# Mutating an antibody Fv against 5-carboxymethyl-2-hydroxymuconate isomerase

Target, 5-carboxymethyl-2-hydroxymuconate isomerase from Limnohabitans: MPHLIIQYTAQLDAETDMGELCQTLSDTMLAAKHPDGQAVFPIGATRVLAFATTHAVIADGSGDYAYVYLNFRVAKGRTPEMIAQVGQSLLTATQAHFAEVFAQRPIGITLQIDEGHEVFNAVHNNLHPLFNKP

Starting Fv, numbered sequentially along each chain: VH: QVQLVQSGAEVKKPGSSVKVSCKASGGTYDNYVDSWVRQAPGQGLEYLGWISREYDVAKYNEKFKGRVTITADKSTSTAYMELSSLRSEDTAVYYCARIVLIEEEGDAEFYWGQGTMVTVSS VL: DVVMTQSPLSLPVTLGQPASISCRSSQSVVTPNGYNRLYWFQQRPGQSPRRLIYKASNRASGVPDRFSGSGSGTDFTLKISRVEAEDVGVYYCMQNLRFPRTFGQGTKLEIK

A model of the two together, with the target as the first chain:
Amino acid sequence: MPHLIIQYTAQLDAETDMGELCQTLSDTMLAAKHPDGQAVFPIGATRVLAFATTHAVIADGSGDYAYVYLNFRVAKGRTPEMIAQVGQSLLTATQAHFAEVFAQRPIGITLQIDEGHEVFNAVHNNLHPLFNKP
Amino acid sequence: QVQLVQSGAEVKKPGSSVKVSCKASGGTYDNYVDSWVRQAPGQGLEYLGWISREYDVAKYNEKFKGRVTITADKSTSTAYMELSSLRSEDTAVYYCARIVLIEEEGDAEFYWGQGTMVTVSS
Amino acid sequence: DVVMTQSPLSLPVTLGQPASISCRSSQSVVTPNGYNRLYWFQQRPGQSPRRLIYKASNRASGVPDRFSGSGSGTDFTLKISRVEAEDVGVYYCMQNLRFPRTFGQGTKLEIK
């Protein structure tokens, strides 16, 4: 279940388009292919959700610091090599999105990929059938 | 400190295009963008856009979208700004500026080129 | 776009006297955590712009202490405590919070 959560300091909504980032990262996830050309992630299960912080202190709080924390949760069953390739693609897309911001202000970016080990996992949606094609 | 040297003055006819170069020397910065600003005679400064050479991404002021293209050549340390469908109101001095974070300030410094006069007349 | 409005547009000053330039933005240029993304630039005749002030009130390296900036939100001021001949030129405020970066119209400082 490819689920990307982005938590970011609120001033970034003025400095860049976080909605555009979400679309770019979704496109990056959907473009991922196995060596045989099959999609790595099913369209109907893919989501990118971004949340601006209401309150934040970055580092020691002494300056105007920004931060972006990206946590990508994936199901088990993909090779470590595939996960690393996806991680690098997501990181590169994120760096490109923030290129101007990085050039003009202090900002940190952390991308982590977690492989799910759920004790309980249930899915109830009518999204997936929209993308189940022959 | 980085030095930016721009190509020489140009005289162009309406409807044509101009491409201004901006070559960087000196100074080494981990992260920067190269930007373009223009100044019409007797008027203020107007921001055109920027390029990140490292990530090959550019962004343009919507006012100029469709007419401005900003590119960079990593092998020559040169950025370019091309403006098409020129009009008389595009007559201006065009500046490149490298934007770099100054760690001590936590803010951006601007290293400017000398400017390139572009005159559009028939 | 954020519109930046300067006043006065022309500022004749006697040597050694103070000068004051106002800059107003059409919307706030302060971050949620209280930092003003407001710059002042000086452009001497025939030269490229030079950064004087960042974050509304901090002098850039090498800028004489006779220059000071103040203000917050939408209303900002650049002051020169004692004008010198080398201060002749055009002064611009610029906001750097929202793309595209936008400049004020400029204030031309001249010696009477």
């Amino acid at each position: 279940m490819p689920h990307l959560i982005i938590q970011y300091t609120a001033q970034l909504d003025a400095e860049t388009d976080m909605g555009e980032l979400c679309q770019t990262l979704s496109d990056t996830m959907l473009a991922a292919k196995h060596p045989d050309g099959q999609a790595v992630f099913p369209i109907g299960a893919t989501r990118v959700l971004a949340f601006a912080t209401t309150h934040a202190v970055i580092a020691d709080g002494s300056g105007d610091y920004a931060y972006v924390y990206l946590n990508f949760r994936v199901a088990k069953g993909r090779t470590p090599e595939m996960i690393a390739q996806v991680g690098q693609s997501l990181l590169t897309a994120t760096q490109a999105h923030f290129a101007e911001v990085f050039a003009q202000r202090p900002i940190g970016i952390t991308l982590q990929i977690d492989e799910g080990h759920e004790v309980f996992n249930a899915v109830h949606n009518n999204l997936h059938p929209l993308f189940n094609k022959p | 400190q980085v030095q930016l040297v721009q190509s020489g003055a140009e005289v162009k006819k309406p409807g044509s295009s101009v491409k201004v170069s901006c070559k960087a020397s000196g100074g080494t910065y981990d992260n920067y963008v190269d930007s373009w600003v223009r100044q019409a005679p007797g008027q203020g400064l107007e921001y055109l856009g920027w390029i990140s050479r490292e990530y090959d991404v550019a962004k343009y002021n919507e006012k100029f979208k469709g007419r401005v293209t900003i590119t960079a050549d990593k092998s020559t340390s040169t950025a370019y700004m091309e403006l098409s469908s020129l009009r008389s109101e595009d007559t201006a001095v065009y500046y490149c500026a490298r934007i770099v974070l100054i760690e001590e300030e936590g803010d951006a410094e601007f290293y400017w080129g000398q400017g390139t006069m572009v005159t559009v007349s028939s | 776009d954020v519109v930046m409005t300067q006043s006065p547009l022309s500022l004749p000053v006697t040597l050694g006297q103070p000068a004051s330039i106002s800059c107003r933005s059409s919307q706030s240029v302060v971050t949620p955590n209280g930092y003003n993304r407001l710059y002042w630039f000086q452009q001497r005749p025939g030269q490229s712009p030079r950064r004087l002030i960042y974050k509304a009130s901090n002098r850039a390296s090498g800028v004489p202490d006779r220059f000071s900036g103040s203000g917050s939100g939408t209303d900002f001021t650049l002051k020169i405590s004692r004008v010198e001949a080398e201060d002749v030129g055009v002064y611009y405020c610029m906001q750097n919070l929202r793309f595209p970066r936008t400049f004020g119209q400029g204030t031309k400082l001249e010696i009477k």

All structures and binding effects here are computed, not measured.

## Trial 1: VH V33→D + VH A108→S + VL Y35→N + VL R98→Y

Problem: What happens when the starting design gains three small polar side chains and an aromatic one?

Solution: Predicted binding is greatly reduced, and the starting design remains the current lead. The variant has no reliable pose, so only the old contacts offer clues. VH V33 rests against target E100 and A103, where an acid would plausibly repel E100, though the other mutations may contribute.

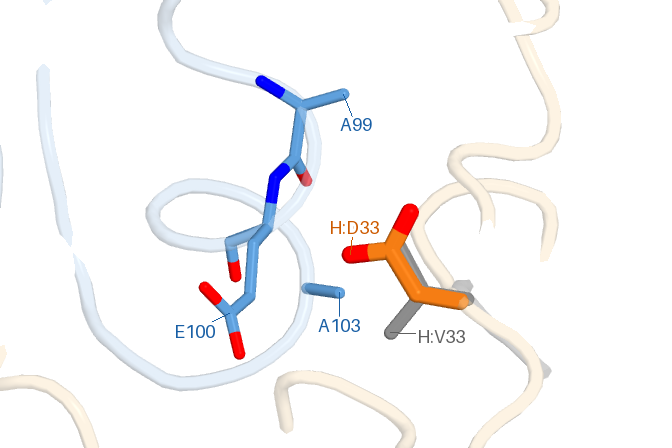
VH V33→D overlaid on the earlier pose near target A99, E100 and A103, with the old side chain gray, the new one orange and target residues blue. The close-ups each come from a single predicted structure, whose polar contacts are dashed; some don't hold up in repeat predictions, and the text doesn't count them.

## Trial 2: VH V33→W + VL R37→L

Problem: How does a large ring in CDR-H1 fare alongside a charge removed from CDR-L1?

Solution: Computed binding goes down sharply, and the Fv cannot be placed with confidence. VL L37 cannot keep the salt bridge that R37 makes with target E15, and VH W33 may be too bulky beside target E100 and A103.

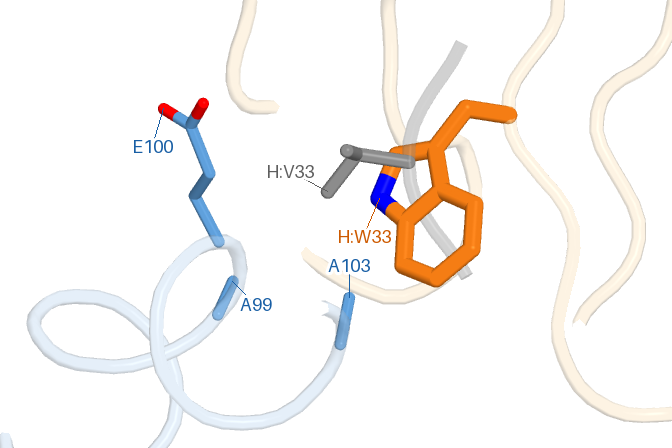
VH V33→W beside target A99, E100 and A103.

## Trial 3: VH S52→V + VH G106→F + VL T31→R + VL L97→K

Problem: VH gains two hydrophobic side chains and VL two positive charges. What is predicted?

Solution: The variant is expected to be a much weaker binder, and its pose is uncertain. In the current lead, the two VH positions only graze the target, while VL T31 and L97 contact target Q11 and A14, respectively. Long, charged replacements may fit that helical surface poorly.

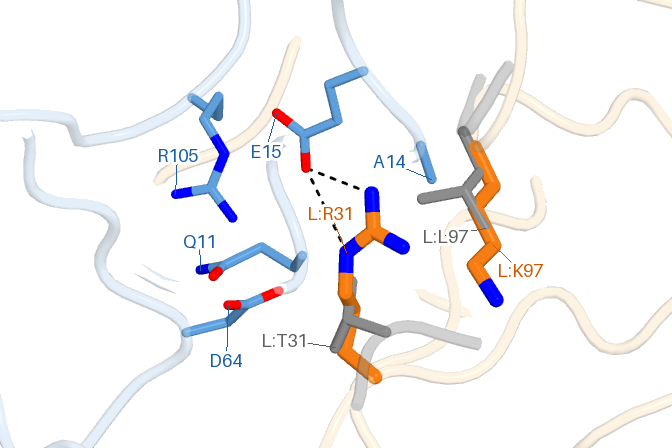
VL T31→R + VL L97→K with target Q11, A14, E15, D64 and R105.

## Trial 4: VH G106→N + VH A108→Y

Problem: What follows from enlarging two small CDR-H3 residues?

Solution: The pair is expected to hurt badly, and no dependable complex emerges. VH A108 sits close enough to target Q104 for their backbones to hydrogen-bond, perhaps leaving little room for a ring. The effect of VH G106→N, near target P106, cannot be separated out.

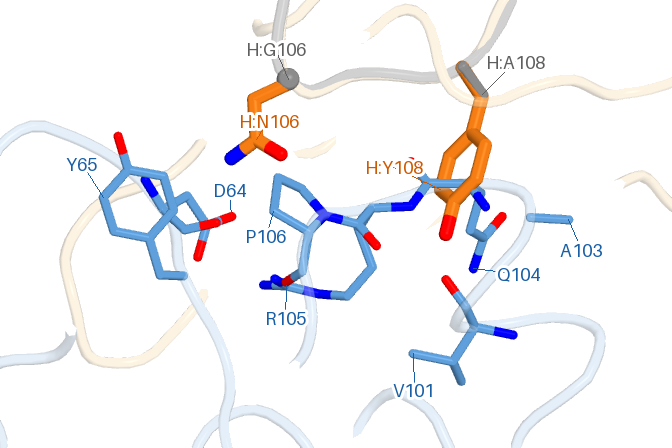
VH A108→Y + VH G106→N overlaid on the earlier pose, near target Y65, Q104, R105 and P106.

## Trial 5: VH Y55→R + VL R101→L

Problem: CDR-H2 gains a positive charge while CDR-L3 loses one. How does the design respond?

Solution: It is far inferior by the score, with no trustworthy pose. The mutations remove both the VH Y55 ring, which covers target Q95, A96 and A99, and the VL R101 side chain, which salt-bridges target E100 and hydrogen-bonds to Q104. This trial alone cannot say which loss matters.

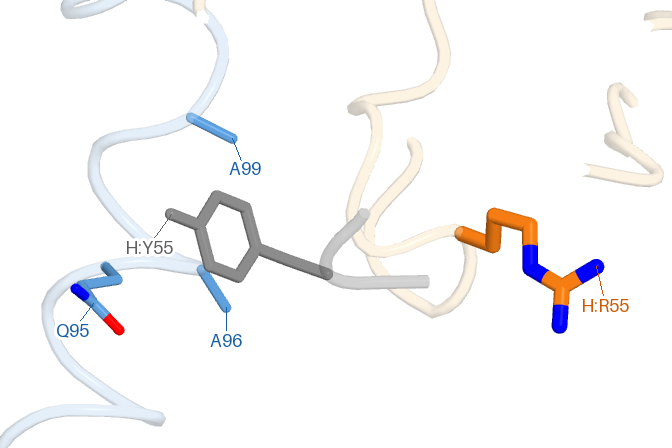
VH Y55→R overlaid on the earlier pose, with target Q95, A96 and A99.

## Trial 6: VH Y55→N + VH L101→V

Problem: What do smaller side chains in CDR-H2 and CDR-H3 do?

Solution: They strongly reduce predicted binding and leave the pose unresolved. VH L101 lies against target R105 and P106 and shares a backbone hydrogen bond with A103. The shorter, β-branched V may disturb that fit, while VH N55 probably covers less of the target helix than a ring does.

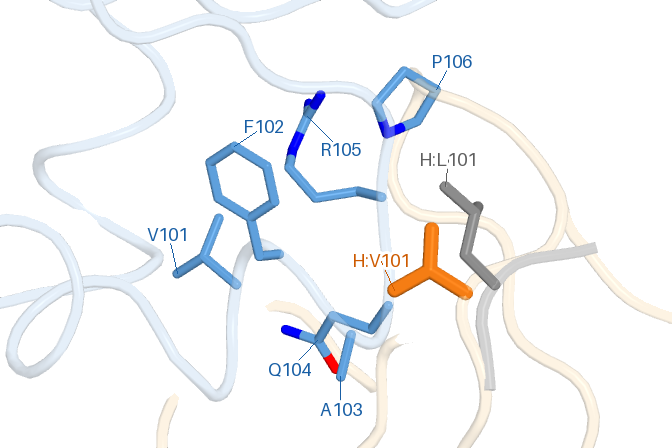
VH L101→V overlaid on the earlier pose, along target V101 to P106.

## Trial 7: VH Y55→R + VH V57→D

Problem: How does CDR-H2 fare with a new pair of opposite charges?

Solution: Computed binding falls steeply, and the new contacts cannot be assigned. Both original residues touch target A96, whose methyl group offers nothing to a charge. Together with trials 5 and 6, this suggests that the patch prefers nonpolar contact.

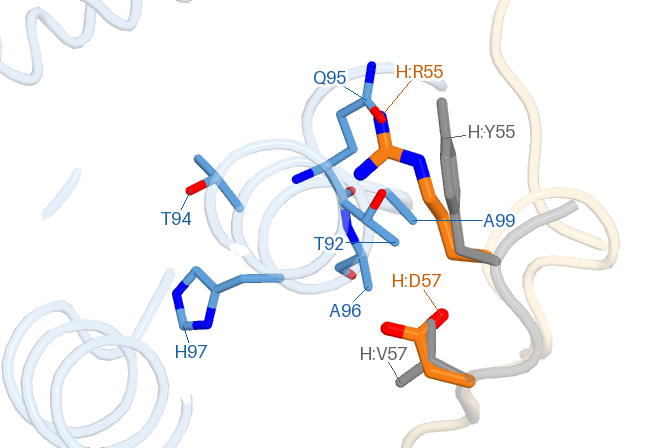
VH Y55→R + VH V57→D overlaid on the earlier pose, near target Q95, A96 and A99.

## Trial 8: VH V100→T + VL P32→K + VL Y35→P + VL R101→L

Problem: What results from changing CDR-H3, CDR-L1 and CDR-L3 together?

Solution: Predicted binding is essentially unchanged, so the current lead stays. VL K32 loses contact with target A10 and Q11, VL P35 keeps target D64 but not G63, and VL L101 gives up the salt bridge to target E100. VH T100 remains marginal. A new hydrogen bond from VH Y47 to target E100 and closer contact between VH I99 and target A103 may compensate. VL R101 thus looks replaceable here, casting suspicion on VH Y55→R in trial 5.

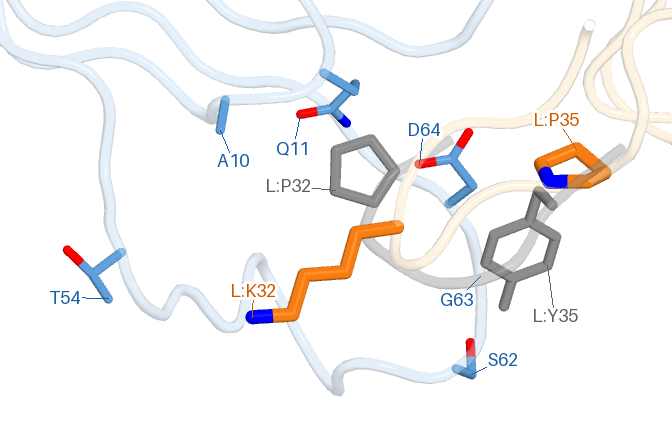
VL Y35→P + VL P32→K near target A10, Q11, G63 and D64.

## Trial 9: VH I99→V + VH D107→G

Problem: What is the effect of trimming two CDR-H3 side chains?

Solution: Predicted binding is improved, and this variant becomes the current lead. VH V99 settles against target A103, which I99 only brushed, while VH position 107 still just skims target Q104. VH Y47 gains a hydrogen bond to target E100 and VL L97 reaches target E15, although VH A108 and VL R101 lose their hydrogen bonds to target Q104. A leaner, more flexible loop may seat better, but neither mutation is tested alone.

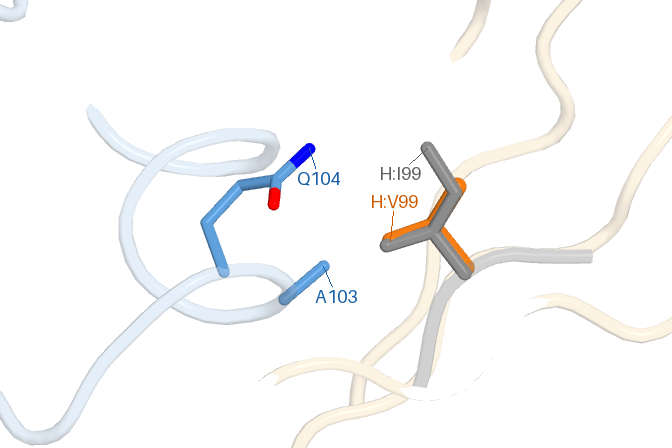
VH I99→V with target A103 and Q104.

## Trial 10: VH W50→H + VL Y35→Q

Problem: Aromatic residues in CDR-H2 and CDR-L1 become smaller and more polar. What is the outcome?

Solution: This variant is expected to be a weaker binder. VH H50 still touches target E100 but loses the hydrogen bond to it and the contact with A99. VL Q35 keeps target D64 but releases G63. The VH Y47 bond and VH V99 contact from trial 9 also disappear, so the large VH W50 ring may help support its surroundings.

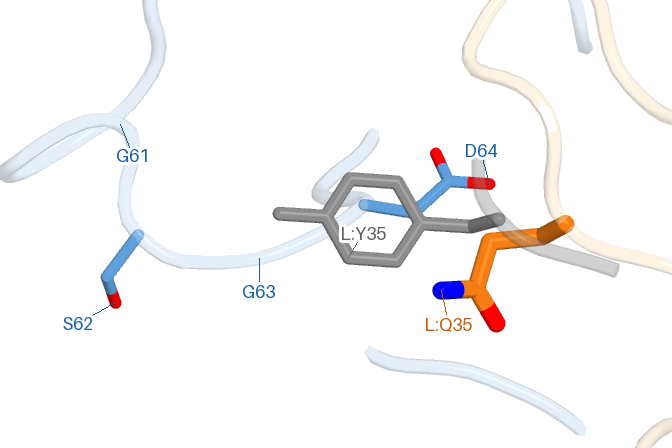
VL Y35→Q beside target G61, S62, G63 and D64.

## Trial 11: VH G106→E + VL P32→T

Problem: What do an acid in CDR-H3 and a hydroxyl in CDR-L1 do?

Solution: Computed binding goes up, and both mutations join the current lead. Where VH G106 hardly reached target P106, E106 lies against P106 and Y65 and hydrogen-bonds to Y65. VL T32 replaces simple contact with a hydrogen bond to the backbone of target Q11, something P cannot donate. VL N33 also gains a bond to target D64. Both new side chains find polar partners, so either may contribute.

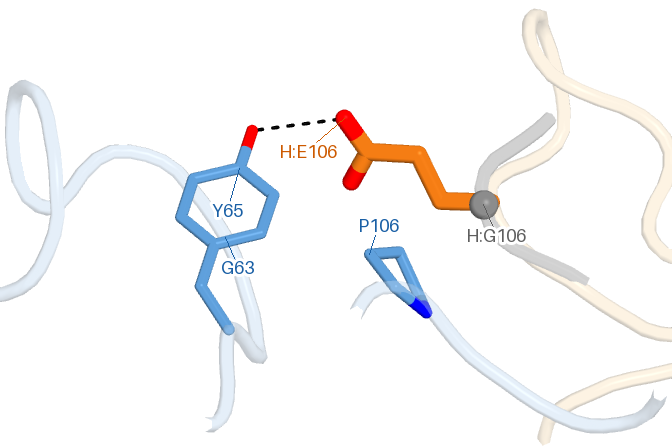
VH G106→E with target G63, Y65 and P106.

## Trial 12: VH S52→W + VH L101→I + VL N33→K + VL R37→Y

Problem: How do two new rings, a shifted branch and a relocated positive charge combine?

Solution: The result is far inferior by the score and lacks a reliable pose. The mutations remove the VL side chains that bond to target D64 and E15. As in trial 6, VH position 101 also becomes β-branched, which may strain its backbone pairing with target A103. No single cause is isolated.

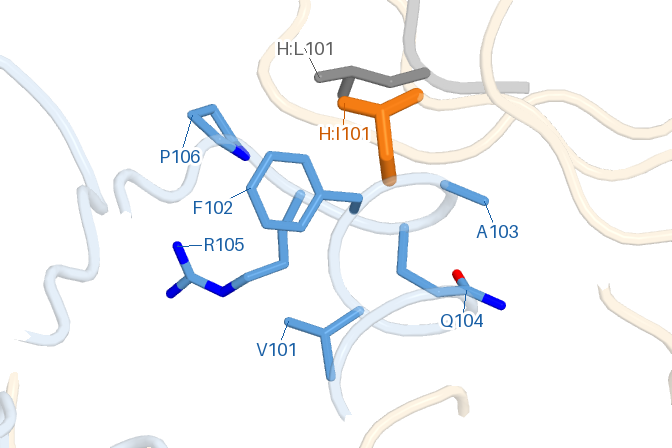
VH L101→I overlaid on the earlier pose, along target V101 to P106.

## Trial 13: VH Y55→W + VH L101→F + VL Y35→L + VL F99→L

Problem: What happens when two VH side chains grow and two VL rings become aliphatic?

Solution: Predicted binding is reduced, despite several new contacts. VH W55 trades target A99 for T92, VH F101 adds packing against target A103, VL L99 engages target A14, E15 and T16, and VH K59 salt-bridges target E20. Meanwhile VH V33 leaves target A103, VL T31 moves from target Q11 to D64, and VH W50 loses its hydrogen bond to target E100. These exchanges do not clearly explain the decline.

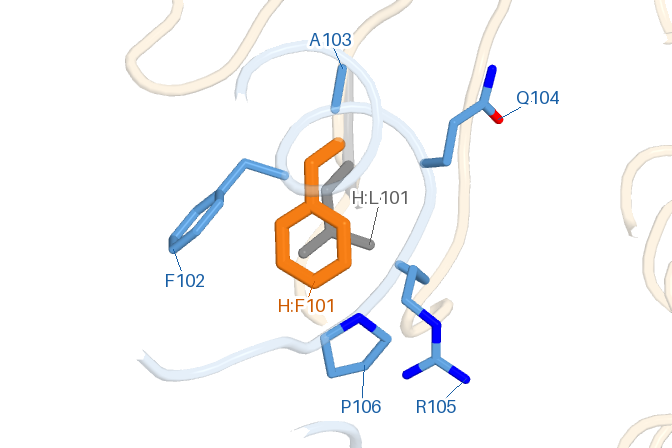
VH L101→F along target F102 to P106.

## Trial 14: VH N31→M + VH V57→I + VL N96→D + VL F99→L

Problem: VH becomes more hydrophobic while CDR-L3 gains an acid and loses a ring. What follows?

Solution: Computed binding drops a long way, and the Fv adopts a different pose. VH position 31 moves from target F102 to Q104, R105 and P106, and VH I57 leaves target A96. VL D96 lacks the hydrogen bond that N96 makes to target Q104, and VL L99 makes no lasting contact. Losing that bond may help unseat the Fv, but the shift obscures individual effects.

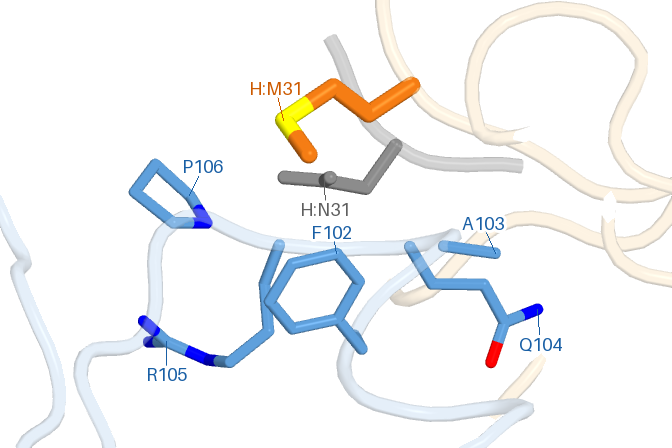
VH N31→M near target F102 to P106, with the old binder overlaid on the new pose.

## Trial 15: VH W50→H + VH Y55→T + VH V99→Y + VL Y35→N

Problem: What if three aromatic residues shrink while CDR-H3 gains a ring?

Solution: The combination is expected to hurt severely, and no credible pose is found. It repeats VH W50→H from trial 10 and strips the ring from target Q95, A96 and A99. VH Y99 may also crowd target A103, where the compact V99 fits.

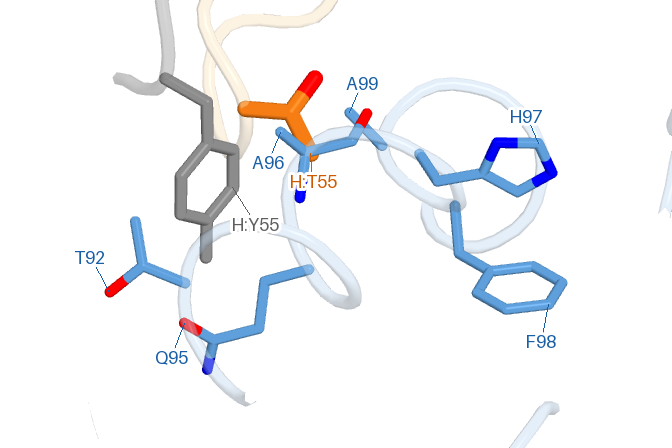
VH Y55→T overlaid on the earlier pose, near target Q95, A96 and A99.

## Trial 16: VH N31→Y + VH L101→F + VL V30→L + VL Y35→G

Problem: How does the design fare with rings added to CDR-H1 and CDR-H3 and two changes in CDR-L1?

Solution: It is expected to be a stronger binder and becomes the current lead. VH Y31 keeps the contact with target F102, plausibly a good match of rings. VH F101 retains the backbone bond to target A103 and now packs against it as well as R105 and P106. Neither VL L30 nor VL G35 makes lasting contact. VL T31 replaces VL N33 in hydrogen-bonding to target D64, and VH W50 loses its bond to target E100. Better aromatic packing may explain the gain, but VH L101→F also appears in trial 13, so it guarantees nothing.

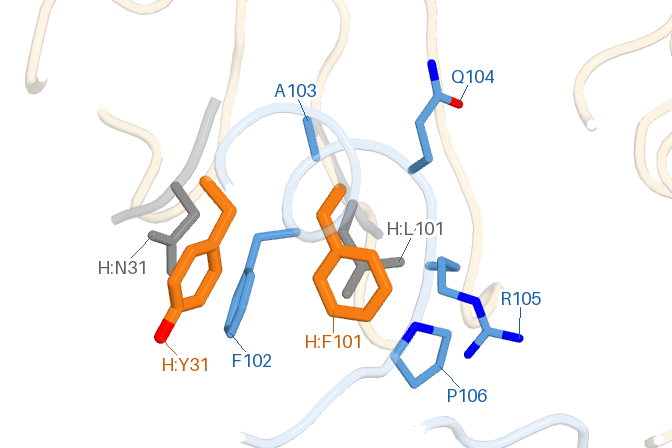
VH L101→F + VH N31→Y along target F102 to P106.

## Trial 17: VL G34→Y + VL R37→E

Problem: What comes of adding a ring and reversing a charge in CDR-L1?

Solution: Predicted binding is much reduced. VL Y34 gains contact with target D64, and VH W50 and VL R101 recover hydrogen bonds, but VL E37 has no steady partner. Although VL R37 sits near the like-charged target R105, its salt bridge to target E15 appears to outweigh that cost. Replacing the flexible VL G34 may also strain the loop.

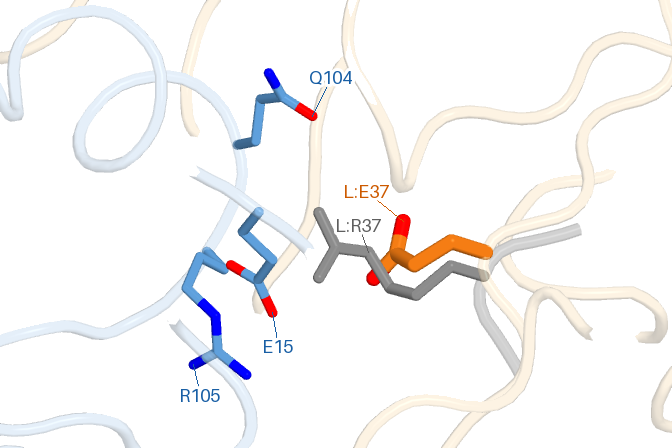
VL R37→E with target E15, Q104 and R105.

## The final design and what the target wants

The best design carries the mutations of trials 9, 11 and 16: VH N31→Y + I99→V + L101→F + G106→E + D107→G, and VL V30→L + P32→T + Y35→G. It is far superior to the start by the score, and its interface is predicted with confidence.

Final sequence: VH: QVQLVQSGAEVKKPGSSVKVSCKASGGTYDYYVDSWVRQAPGQGLEYLGWISREYDVAKYNEKFKGRVTITADKSTSTAYMELSSLRSEDTAVYYCARVVFIEEEEGAEFYWGQGTMVTVSS VL: DVVMTQSPLSLPVTLGQPASISCRSSQSVLTTNGGNRLYWFQQRPGQSPRRLIYKASNRASGVPDRFSGSGSGTDFTLKISRVEAEDVGVYYCMQNLRFPRTFGQGTKLEIK

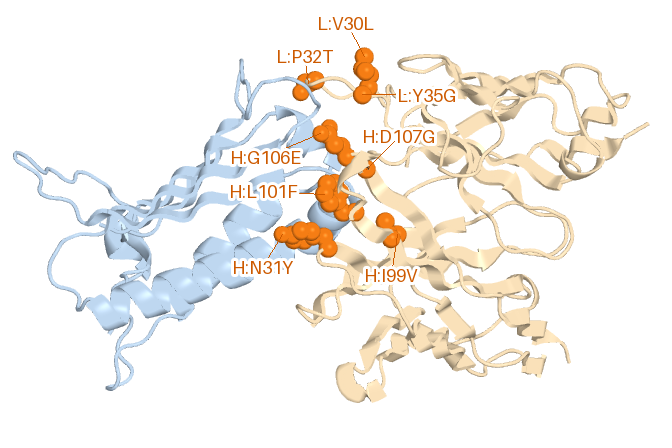
The final complex, with the target pale blue, the binder pale orange and side chains that differ from the start as orange spheres.

Because every trial combines mutations, preferences at single positions are inferences. Along target Q95 to P106, the predictions favor aromatic side chains at VH 31, 50, 55 and 101, with compact nonpolar ones at VH 33, 57, 99 and 108. VH 101 also pairs its backbone with target A103.

Around that patch they favor matched polar partners: VL R37 for target E15, VH E106 for target Y65, VL N96 for target Q104, and small hydrogen-bonding residues at VL 31 to 33 for target Q11 and D64. The ring at VL 35 appears dispensable.

The predictions argue against charges at VH 33, 55 and 57, bulky rings at VH 33, 99 and 108, shrinking VH W50 or Y55, β-branching at VH 101, and giving up the positive charge at VL 37.